# Designing an antibody Fv against mouse lymphocyte antigen 6I

A loop phenylalanine, set between a proline and a cysteine, is the landmark of this site on mouse lymphocyte antigen 6I. In the starting model the antibody's light chain gathers around it, while the heavy chain covers more of the loop and the neighbouring strands. All structures and binding effects described here are computed, not measured.

Target: ERAQGLECYQCYGVPFETSCPSFTCPYPDGFCVAQEEEFIANSQRKKVKSRSCHPFCPDEIEKKFILDPNTKMNISCCQEDLCNAAVPTGG

Starting design: VH: QVQLVQSGAEVKKPGASVKVSCKASGYILLSLAYNWMRQAPGQGLEWMGWIILGNSKTTYADKFQGRVTFTLDTSISTAYMELSRLRSDDTAVYYCARSDLLFLEGFPYWGQGTLVTVSS VL: DVVMTQSPLSLPVTLGQPASISCRSSQSLQYKKNINLLHWYLQKPGQSPQLLIYLAKYRQSGVPDRFSGSGSGTDFTLKISRVEAEDVGVYYCMQENLLSATFGQGTKLEIK

Here is the predicted structure of the unmutated complex.
């Protein structure tokens, strides 16, 4: 059994290249979350990533989004230390 | 260091429209919703609706359906609330607010408020 | 249509004494096991509201530990273990779901 809580990366709306620091998730049985968003406006591609932890996996939020050819968003959750480095790509 | 800065106070006559802006600084995420609230003098907070940044999908509280429109200008990180056919009981401070990553955890960021006065 | 009911609406408290504010919802606010979509705000005189407690029980960053939230389903409580002068203002509970948000009527806390 681990001596500290779950470790997750934490950063909000940063470029994909950014190295995000880690922190101890304060939620018992919490989830590390990786979120990646891509927006195309005025023929410019804007990509940001976020890393966080939450007391639940917010996977139902994606259901609020209607497909938009200029928008991609992916959220993934996991419960192992530092597991939210990236959103896994589909198989 | 998210900050929401709203446009200045407005005085309007009944029947006119008002458009309040809310400019965000700091990070921008497509999953965010800008929420609009108002507070009449001496009264409680009233939720008016939201607009989701990523798809511009709006939801309006029933009381305001048909009179309020939310829009976005993503090029300048600004959300707008427009209220039409103003009445004297629309006099209130109007607030924008938003969350961090998930909009199911309340609103940690609020604009400073915009007083809209409707008087003959 | 979710209705949020706060009590009391006016709460005079002696400095240093505990305070308790109740919030009741017309529908269950339970979203997932042990997750309730109920949040508490404080609006100090002349200020914008500030988030105090989210998901019924978690303190927002910077909120003193004398504030605590509890409850589940339809009944929720905000407690202040020892009221200080800066706690004066109006307290609101708010529910949110995937469709809407609703505030309670507010509880005005005053030092008597």
């Amino acid at each position: 059994e681990r001596a500290q809580g779950l470790e997750c990366y934490q950063c909000y709306g940063v470029p994909f290249e950014t190295s995000c620091p880690s922190f101890t998730c304060p939620y018992p049985d919490g989830f590390c979350v990786a979120q990646e968003e891509e927006f195309i406006a005025n023929s410019q591609r804007k990509k940001v990533k976020s890393r966080s932890c939450h007391p639940f996996c917010p996977d139902e939020i994606e259901k609020k989004f209607i497909l938009d050819p200029n928008t991609k968003m992916n959220i993934s959750c996991c419960q192992e230390d530092l597991c939210n480095a990236a959103v896994p790509t589909g198989g | 260091q998210v900050q929401l800065v709203q446009s200045g106070a407005e005085v309007k006559k009944p029947g006119a429209s008002v458009k309040v802006s809310c400019k965000a600084s700091g990070y921008i995420l497509l999953s965010l919703a800008y929420n609009w609230m108002r507070q009449a003098p001496g009264q409680g907070l009233e939720w008016m609706g939201w607009i989701i940044l990523g798809n511009s999908k709006t939801t309006y509280a029933d009381k305001f359906q048909g009179r309020v429109t939310f829009t976005l200008d993503t090029s300048i990180s600004t959300a707008y609330m427009e209220l039409s056919r103003l009445r004297s009981d629309d006099t209130a401070v109007y607030y924008c607010a938003r969350s961090d990553l998930l909009f199911l955890e309340g609103f940690p960021y609020w604009g400073q408020g915009t007083l809209v006065t409707v008087s003959s | 249509d979710v209705v949020m009911t706060q009590s009391p609406l006016s709460l005079p408290v002696t400095l240093g004494q505990p305070a308790s504010i109740s919030c009741r919802s017309s529908q269950s606010l339970q979203y997932k096991k042990n997750i309730n979509l109920l949040h508490w705000y404080l609006q100090k005189p002349g200020q914008s509201p500030q988030l105090l407690i989210y998901l019924a029980k978690y303190r927002q960053s910077g909120v003193p530990d004398r504030f605590s939230g509890s409850g589940s389903g339809t009944d929720f409580t905000l407690k202040i273990s020892r009221v200080e002068a800066e706690d004066v203002g109006v307290y609101y509970c708010m529910q949110e779901n995937l469709l809407s948000a609703t505030f309670g009527q507010g509880t005005k806390l005053e030092i008597k």

That phenylalanine is target F56. Numbering is sequential along each chain, not by an antibody scheme, and binder residues are marked heavy or light.

1. Assuming the light L98W variant were built, would it beat the starting design at binding the target? Probably not; they are predicted to be even. In CDR-L3, the leucine touches target K64 and hydrogen-bonds to it through its backbone. Tryptophan lies against target E62, F65 and I66 instead, while two heavy-chain leucines leave target I61. The exchanges seem to cancel, and the start remains the running best.

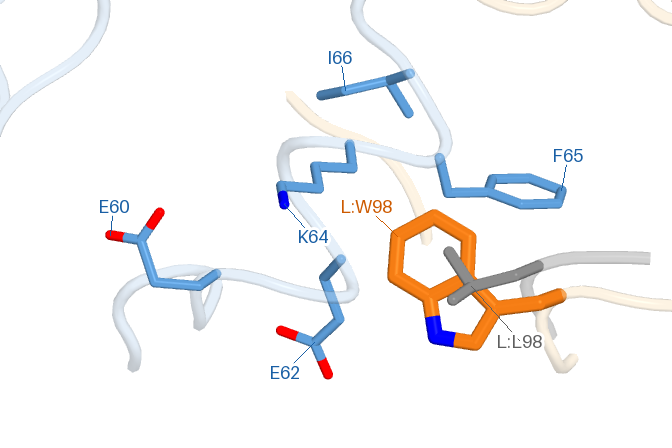
Light L98W near target E62, K64, F65 and I66, with the old side chain gray, the new one orange and target residues blue. Throughout, dashed lines are the polar contacts of just the one model drawn; the description keeps to bonds found in a majority of the models.

2. Does light K32S make this binder stickier? No, it is modelled as about equally sticky. The CDR-L1 lysine rests on target F56, hydrogen-bonds to the C57 backbone and forms a salt bridge with D59. Serine only grazes F56. Polar bonds must compete with water, which may explain why losing these costs so little.

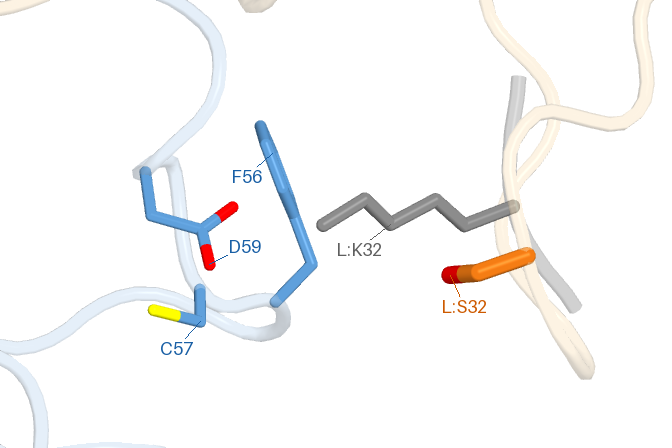
Light K32S beside target F56, C57 and D59.

3. Is binding preserved in the heavy I52D variant? Yes, predicted binding is essentially preserved. This CDR-H2 position trades packing against target K64 and F65 for a salt bridge with K64. The charge pair may offset the lost packing, or the position may simply contribute little.

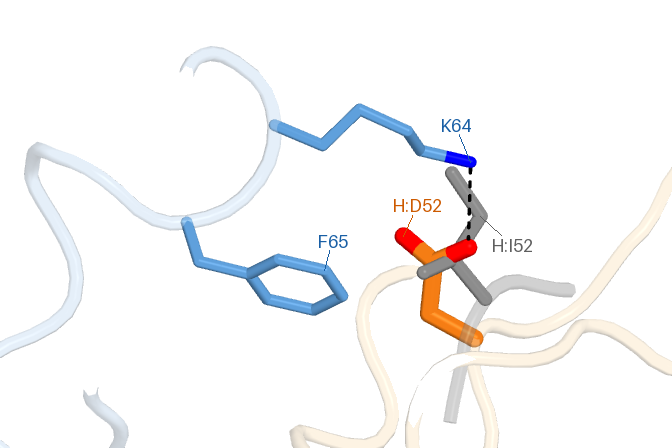
Heavy I52D with target K64 and F65.

4. What happens to binding in the heavy S56G variant? It is expected to stay put. Neither residue makes a lasting target contact from this CDR-H2 position. Glycine allows more backbone freedom and nearby contacts rearrange, apparently without net benefit.

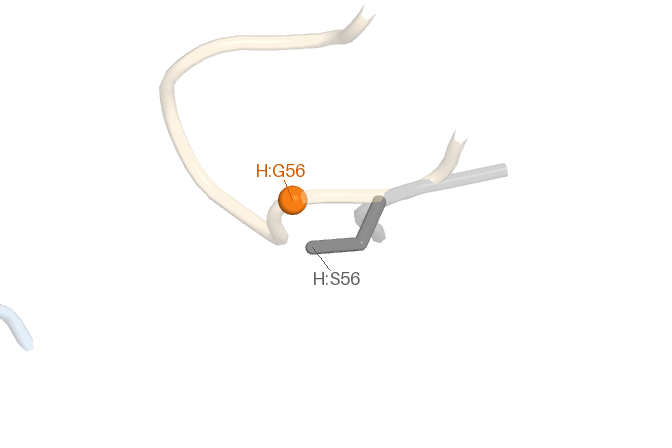
Heavy S56G, with no target residue near enough to draw.

5. Quick check on light Y58F: gain, loss, or wash? A predicted wash. Both rings sit against target Y27 and P55 from CDR-L2, so the tyrosine's hydroxyl looks dispensable. The start is still the running best.

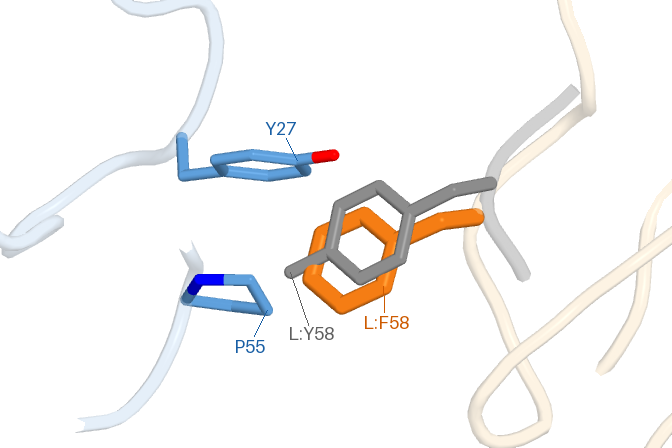
Light Y58F next to target Y27 and P55.

6. Would ordering heavy I52W, N55L and L102N together give a better binder? Yes, a slightly better one by prediction, and it becomes the running best. In CDR-H2, heavy W52 keeps target F65 and exchanges K64 for I61. Heavy L55 gives up a hydrogen bond to the target K64 backbone to lie against F65, I66 and D68. In CDR-H3, heavy N102 only brushes target I61, where leucine meets H54, P58 and I61. This variant alone cannot say which mutation helps.

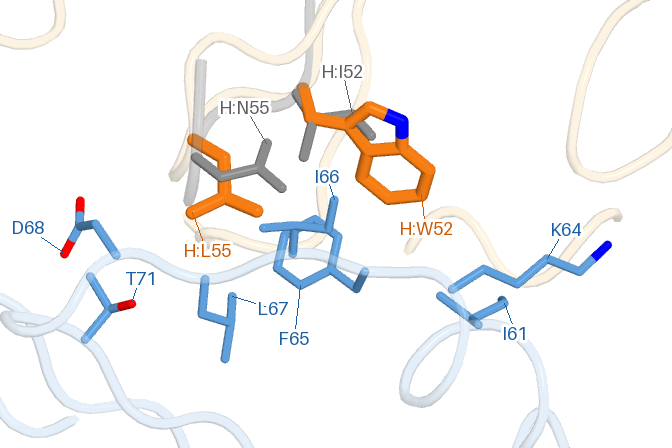
Heavy N55L and I52W among target I61, K64, F65, I66 and D68.

7. If the heavy N102Y variant were built, would it beat the running best? Probably not; it is predicted to fall short. Where asparagine skims target I61, tyrosine reaches V33, Q35, S52, H54 and P58. But the antibody shifts on the target, and CDR-H1 loses contacts with target E37, including a backbone hydrogen bond. The large ring seems to find room at the expense of the wider fit.

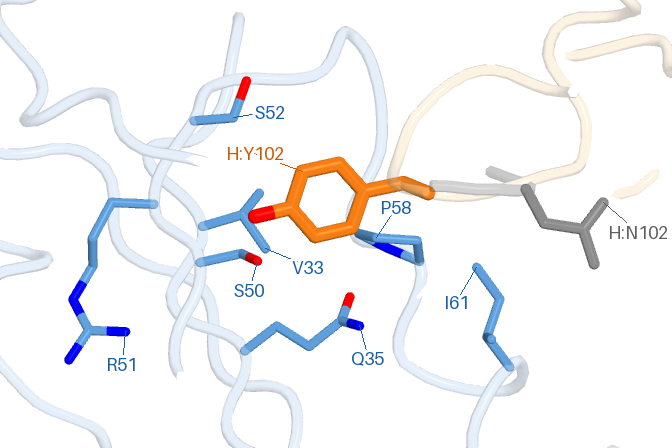
Heavy N102Y with target V33, Q35, S52, P58 and I61.

8. Does heavy L30A make the binder stickier? Yes, it is computed to be stickier, and the mutation is carried forward. In CDR-H1, alanine keeps the backbone hydrogen bond to target E37 and the contact with F39, shedding leucine's packing against E37 and T71. Heavy I28 now reaches target F39, and heavy framework residue T74 reaches target A41. A small side chain plausibly lets this region settle against the strand.

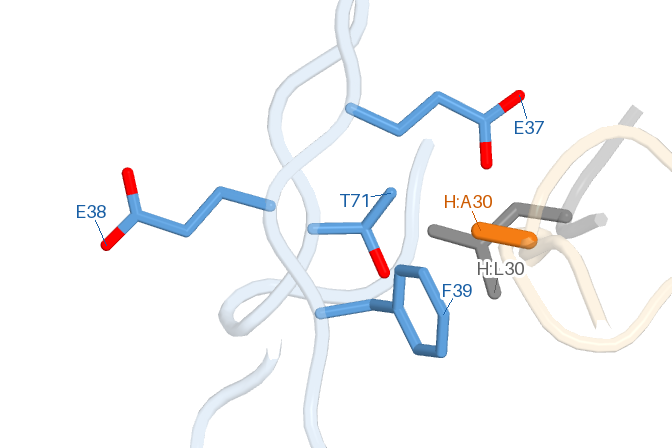
Heavy L30A beside target E37, F39 and T71.

9. Is binding preserved in the heavy N102L variant? No, predicted binding is reduced. The restored leucine rests on target I61, but neighbouring heavy F103 loses its contact with target V33 and its backbone hydrogen bond to H54. This reversal isolates one mutation from variant 6 and supports keeping asparagine. Leucine and tyrosine both touch more and fare worse, suggesting that a smaller polar residue lets its neighbours sit better.

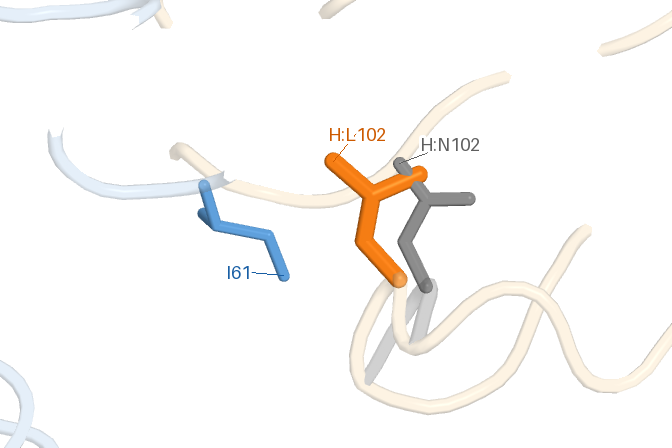
Heavy N102L next to target I61.

10. What happens to binding when heavy A30H, heavy G54V and light L55V are combined? It is predicted to go down. Histidine keeps alanine's contacts with target E37 and F39, though heavy I28 loses F39. The CDR-H2 valine touches target T71 but lacks glycine's backbone hydrogen bond with D68. In CDR-L2, leucine's packing against target P55 and F56 dwindles to a faint touch on F56. Any of these could hurt, and their effects cannot be separated.

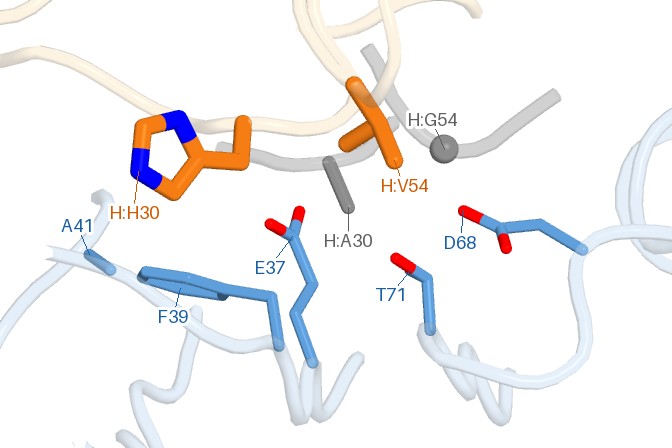
Heavy A30H and G54V with target E37, F39, D68 and T71.

11. Is light Y31K a gain, a loss, or a wash? A predicted loss. Lysine keeps this CDR-L1 position against target F56 and adds a salt bridge with E60. However, light K32 loses its hydrogen bond to the target C57 backbone, and heavy I28 leaves target F39. A flat aromatic ring may suit F56 better than a flexible charged chain does.

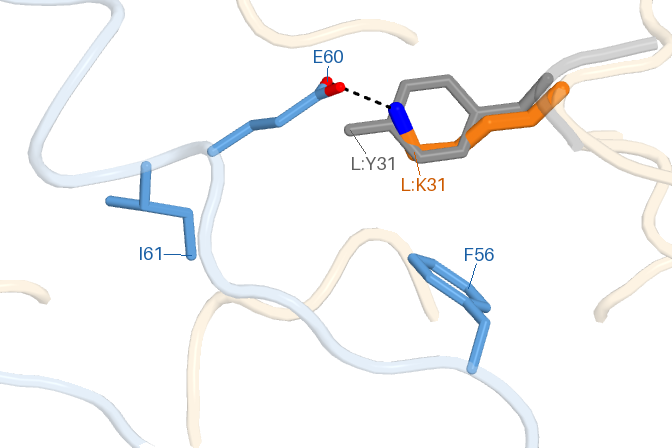
Light Y31K near target F56, E60 and I61.

12. Would ordering light I35W give a better binder than the running best? No, the prediction is a far worse binder. Both side chains meet target P55 and F56 from CDR-L1, so the local contacts do not explain the drop. Farther off, heavy W52 loses target I61 and F65, and heavy I28 loses target F39. The extra bulk may disturb how the whole Fv sits.

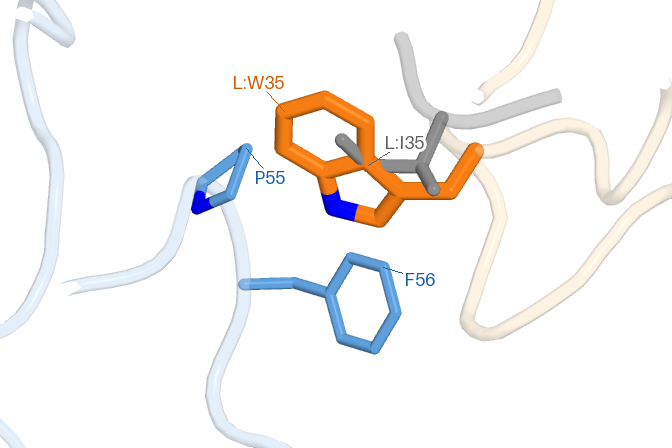
Light I35W beside target P55 and F56.

13. Assuming the heavy W52I variant were built, would it beat the running best? Most likely yes, by a slight predicted margin, and it is carried forward. Tryptophan lies against target I61 and F65, whereas the restored isoleucine holds no consistent contact. Heavy S31 gains target M73, but the contacts hardly explain the result. With aspartate also tolerated in variant 3, a large ring appears unnecessary here.

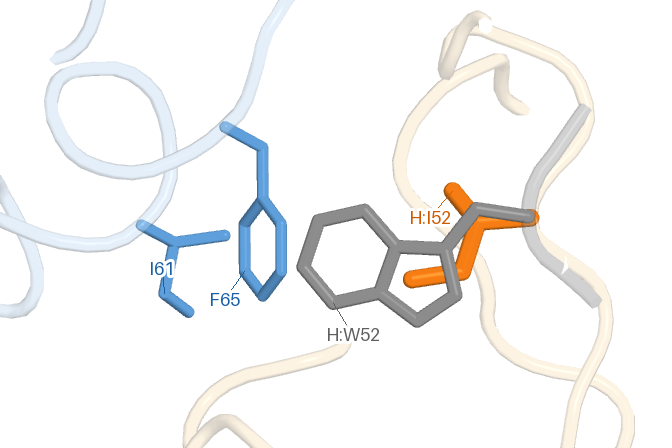
Heavy W52I with target I61 and F65.

14. Does heavy L101I make the binder stickier? No, it is predicted to be about equally sticky, so leucine stays. Isoleucine keeps this CDR-H3 position on target Y12 and adds Q35, while heavy L104 and E105 lose target F56 and H54, respectively. The two similarly sized hydrophobic residues seem interchangeable.

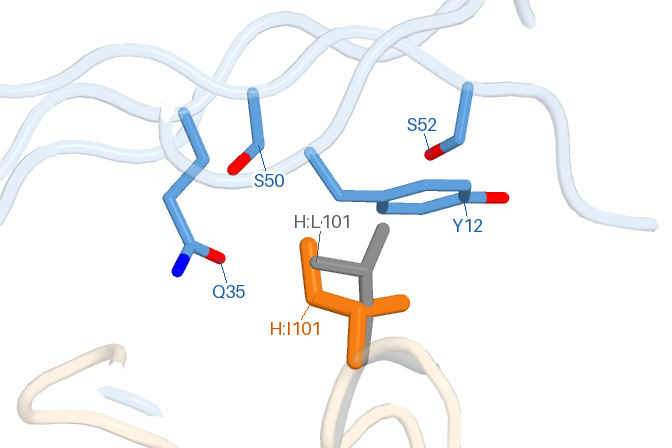
Heavy L101I among target Y12, Q35, S50 and S52.

15. Is binding preserved in the heavy L55N variant? Yes, it is essentially preserved in the model, and the running best is unchanged. Leucine rests on target F65, while asparagine hydrogen-bonds to the K64 backbone and touches D68. Heavy G54 and S56 lose their hydrogen bonds to target D68 and I66, but heavy G54 gains one to target T71. CDR-H2 appears to have two comparable arrangements.

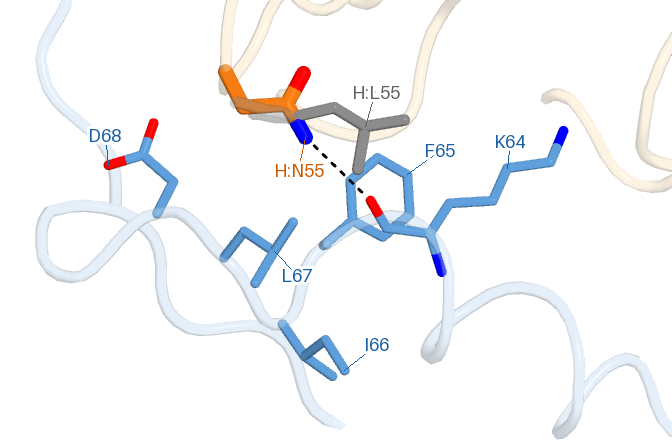
Heavy L55N near target K64, F65, I66 and D68.

The overall best is variant 13, which differs from the start by heavy L30A, N55L and L102N. It is predicted to bind far better than the start, and its interface is modelled with confidence.

Final design: VH: QVQLVQSGAEVKKPGASVKVSCKASGYILASLAYNWMRQAPGQGLEWMGWIILGLSKTTYADKFQGRVTFTLDTSISTAYMELSRLRSDDTAVYYCARSDLNFLEGFPYWGQGTLVTVSS VL: DVVMTQSPLSLPVTLGQPASISCRSSQSLQYKKNINLLHWYLQKPGQSPQLLIYLAKYRQSGVPDRFSGSGSGTDFTLKISRVEAEDVGVYYCMQENLLSATFGQGTKLEIK

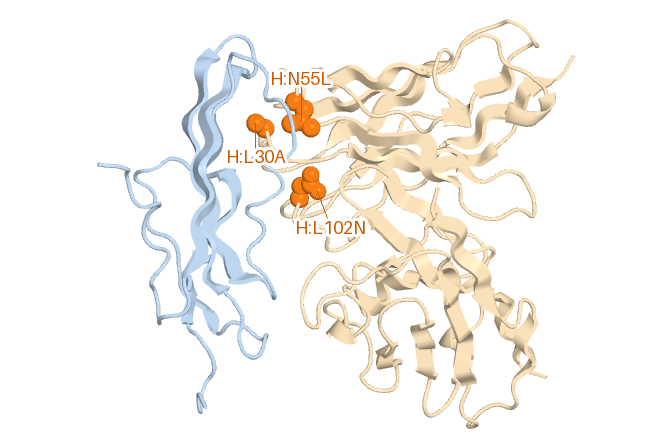
The final complex, with the target pale blue, the binder pale orange and side chains that differ from the start as orange spheres.

What does this target want from a binder? Along its strands, the predictions favor a small residue at heavy 30. Alanine there hydrogen-bonds through its backbone to target E37, with heavy I28 against target F39 and heavy S31 bonding to target Q35 and E37. In CDR-H3 they favor asparagine at heavy 102, beside the aromatic heavy F103 that meets target V33, Q35, H54, P58 and I75. Either leucine or isoleucine at heavy 101 can cover target Y12.

Around target P55 and F56, the favored design uses an aromatic ring at light 31 and medium-sized hydrophobic residues at light 35 and 55, with tyrosine or phenylalanine at light 58. CDR-H2 pairs its backbone with target I66 and D68, and tolerates polar or nonpolar residues at heavy 52 and 55.

The predictions argue against tryptophan at light 35 above all, and also against leucine or tyrosine at heavy 102, lysine at light 31, and the combination of heavy A30H, heavy G54V and light L55V. An added contact or salt bridge is not enough here: a side chain also has to leave its neighbours well placed.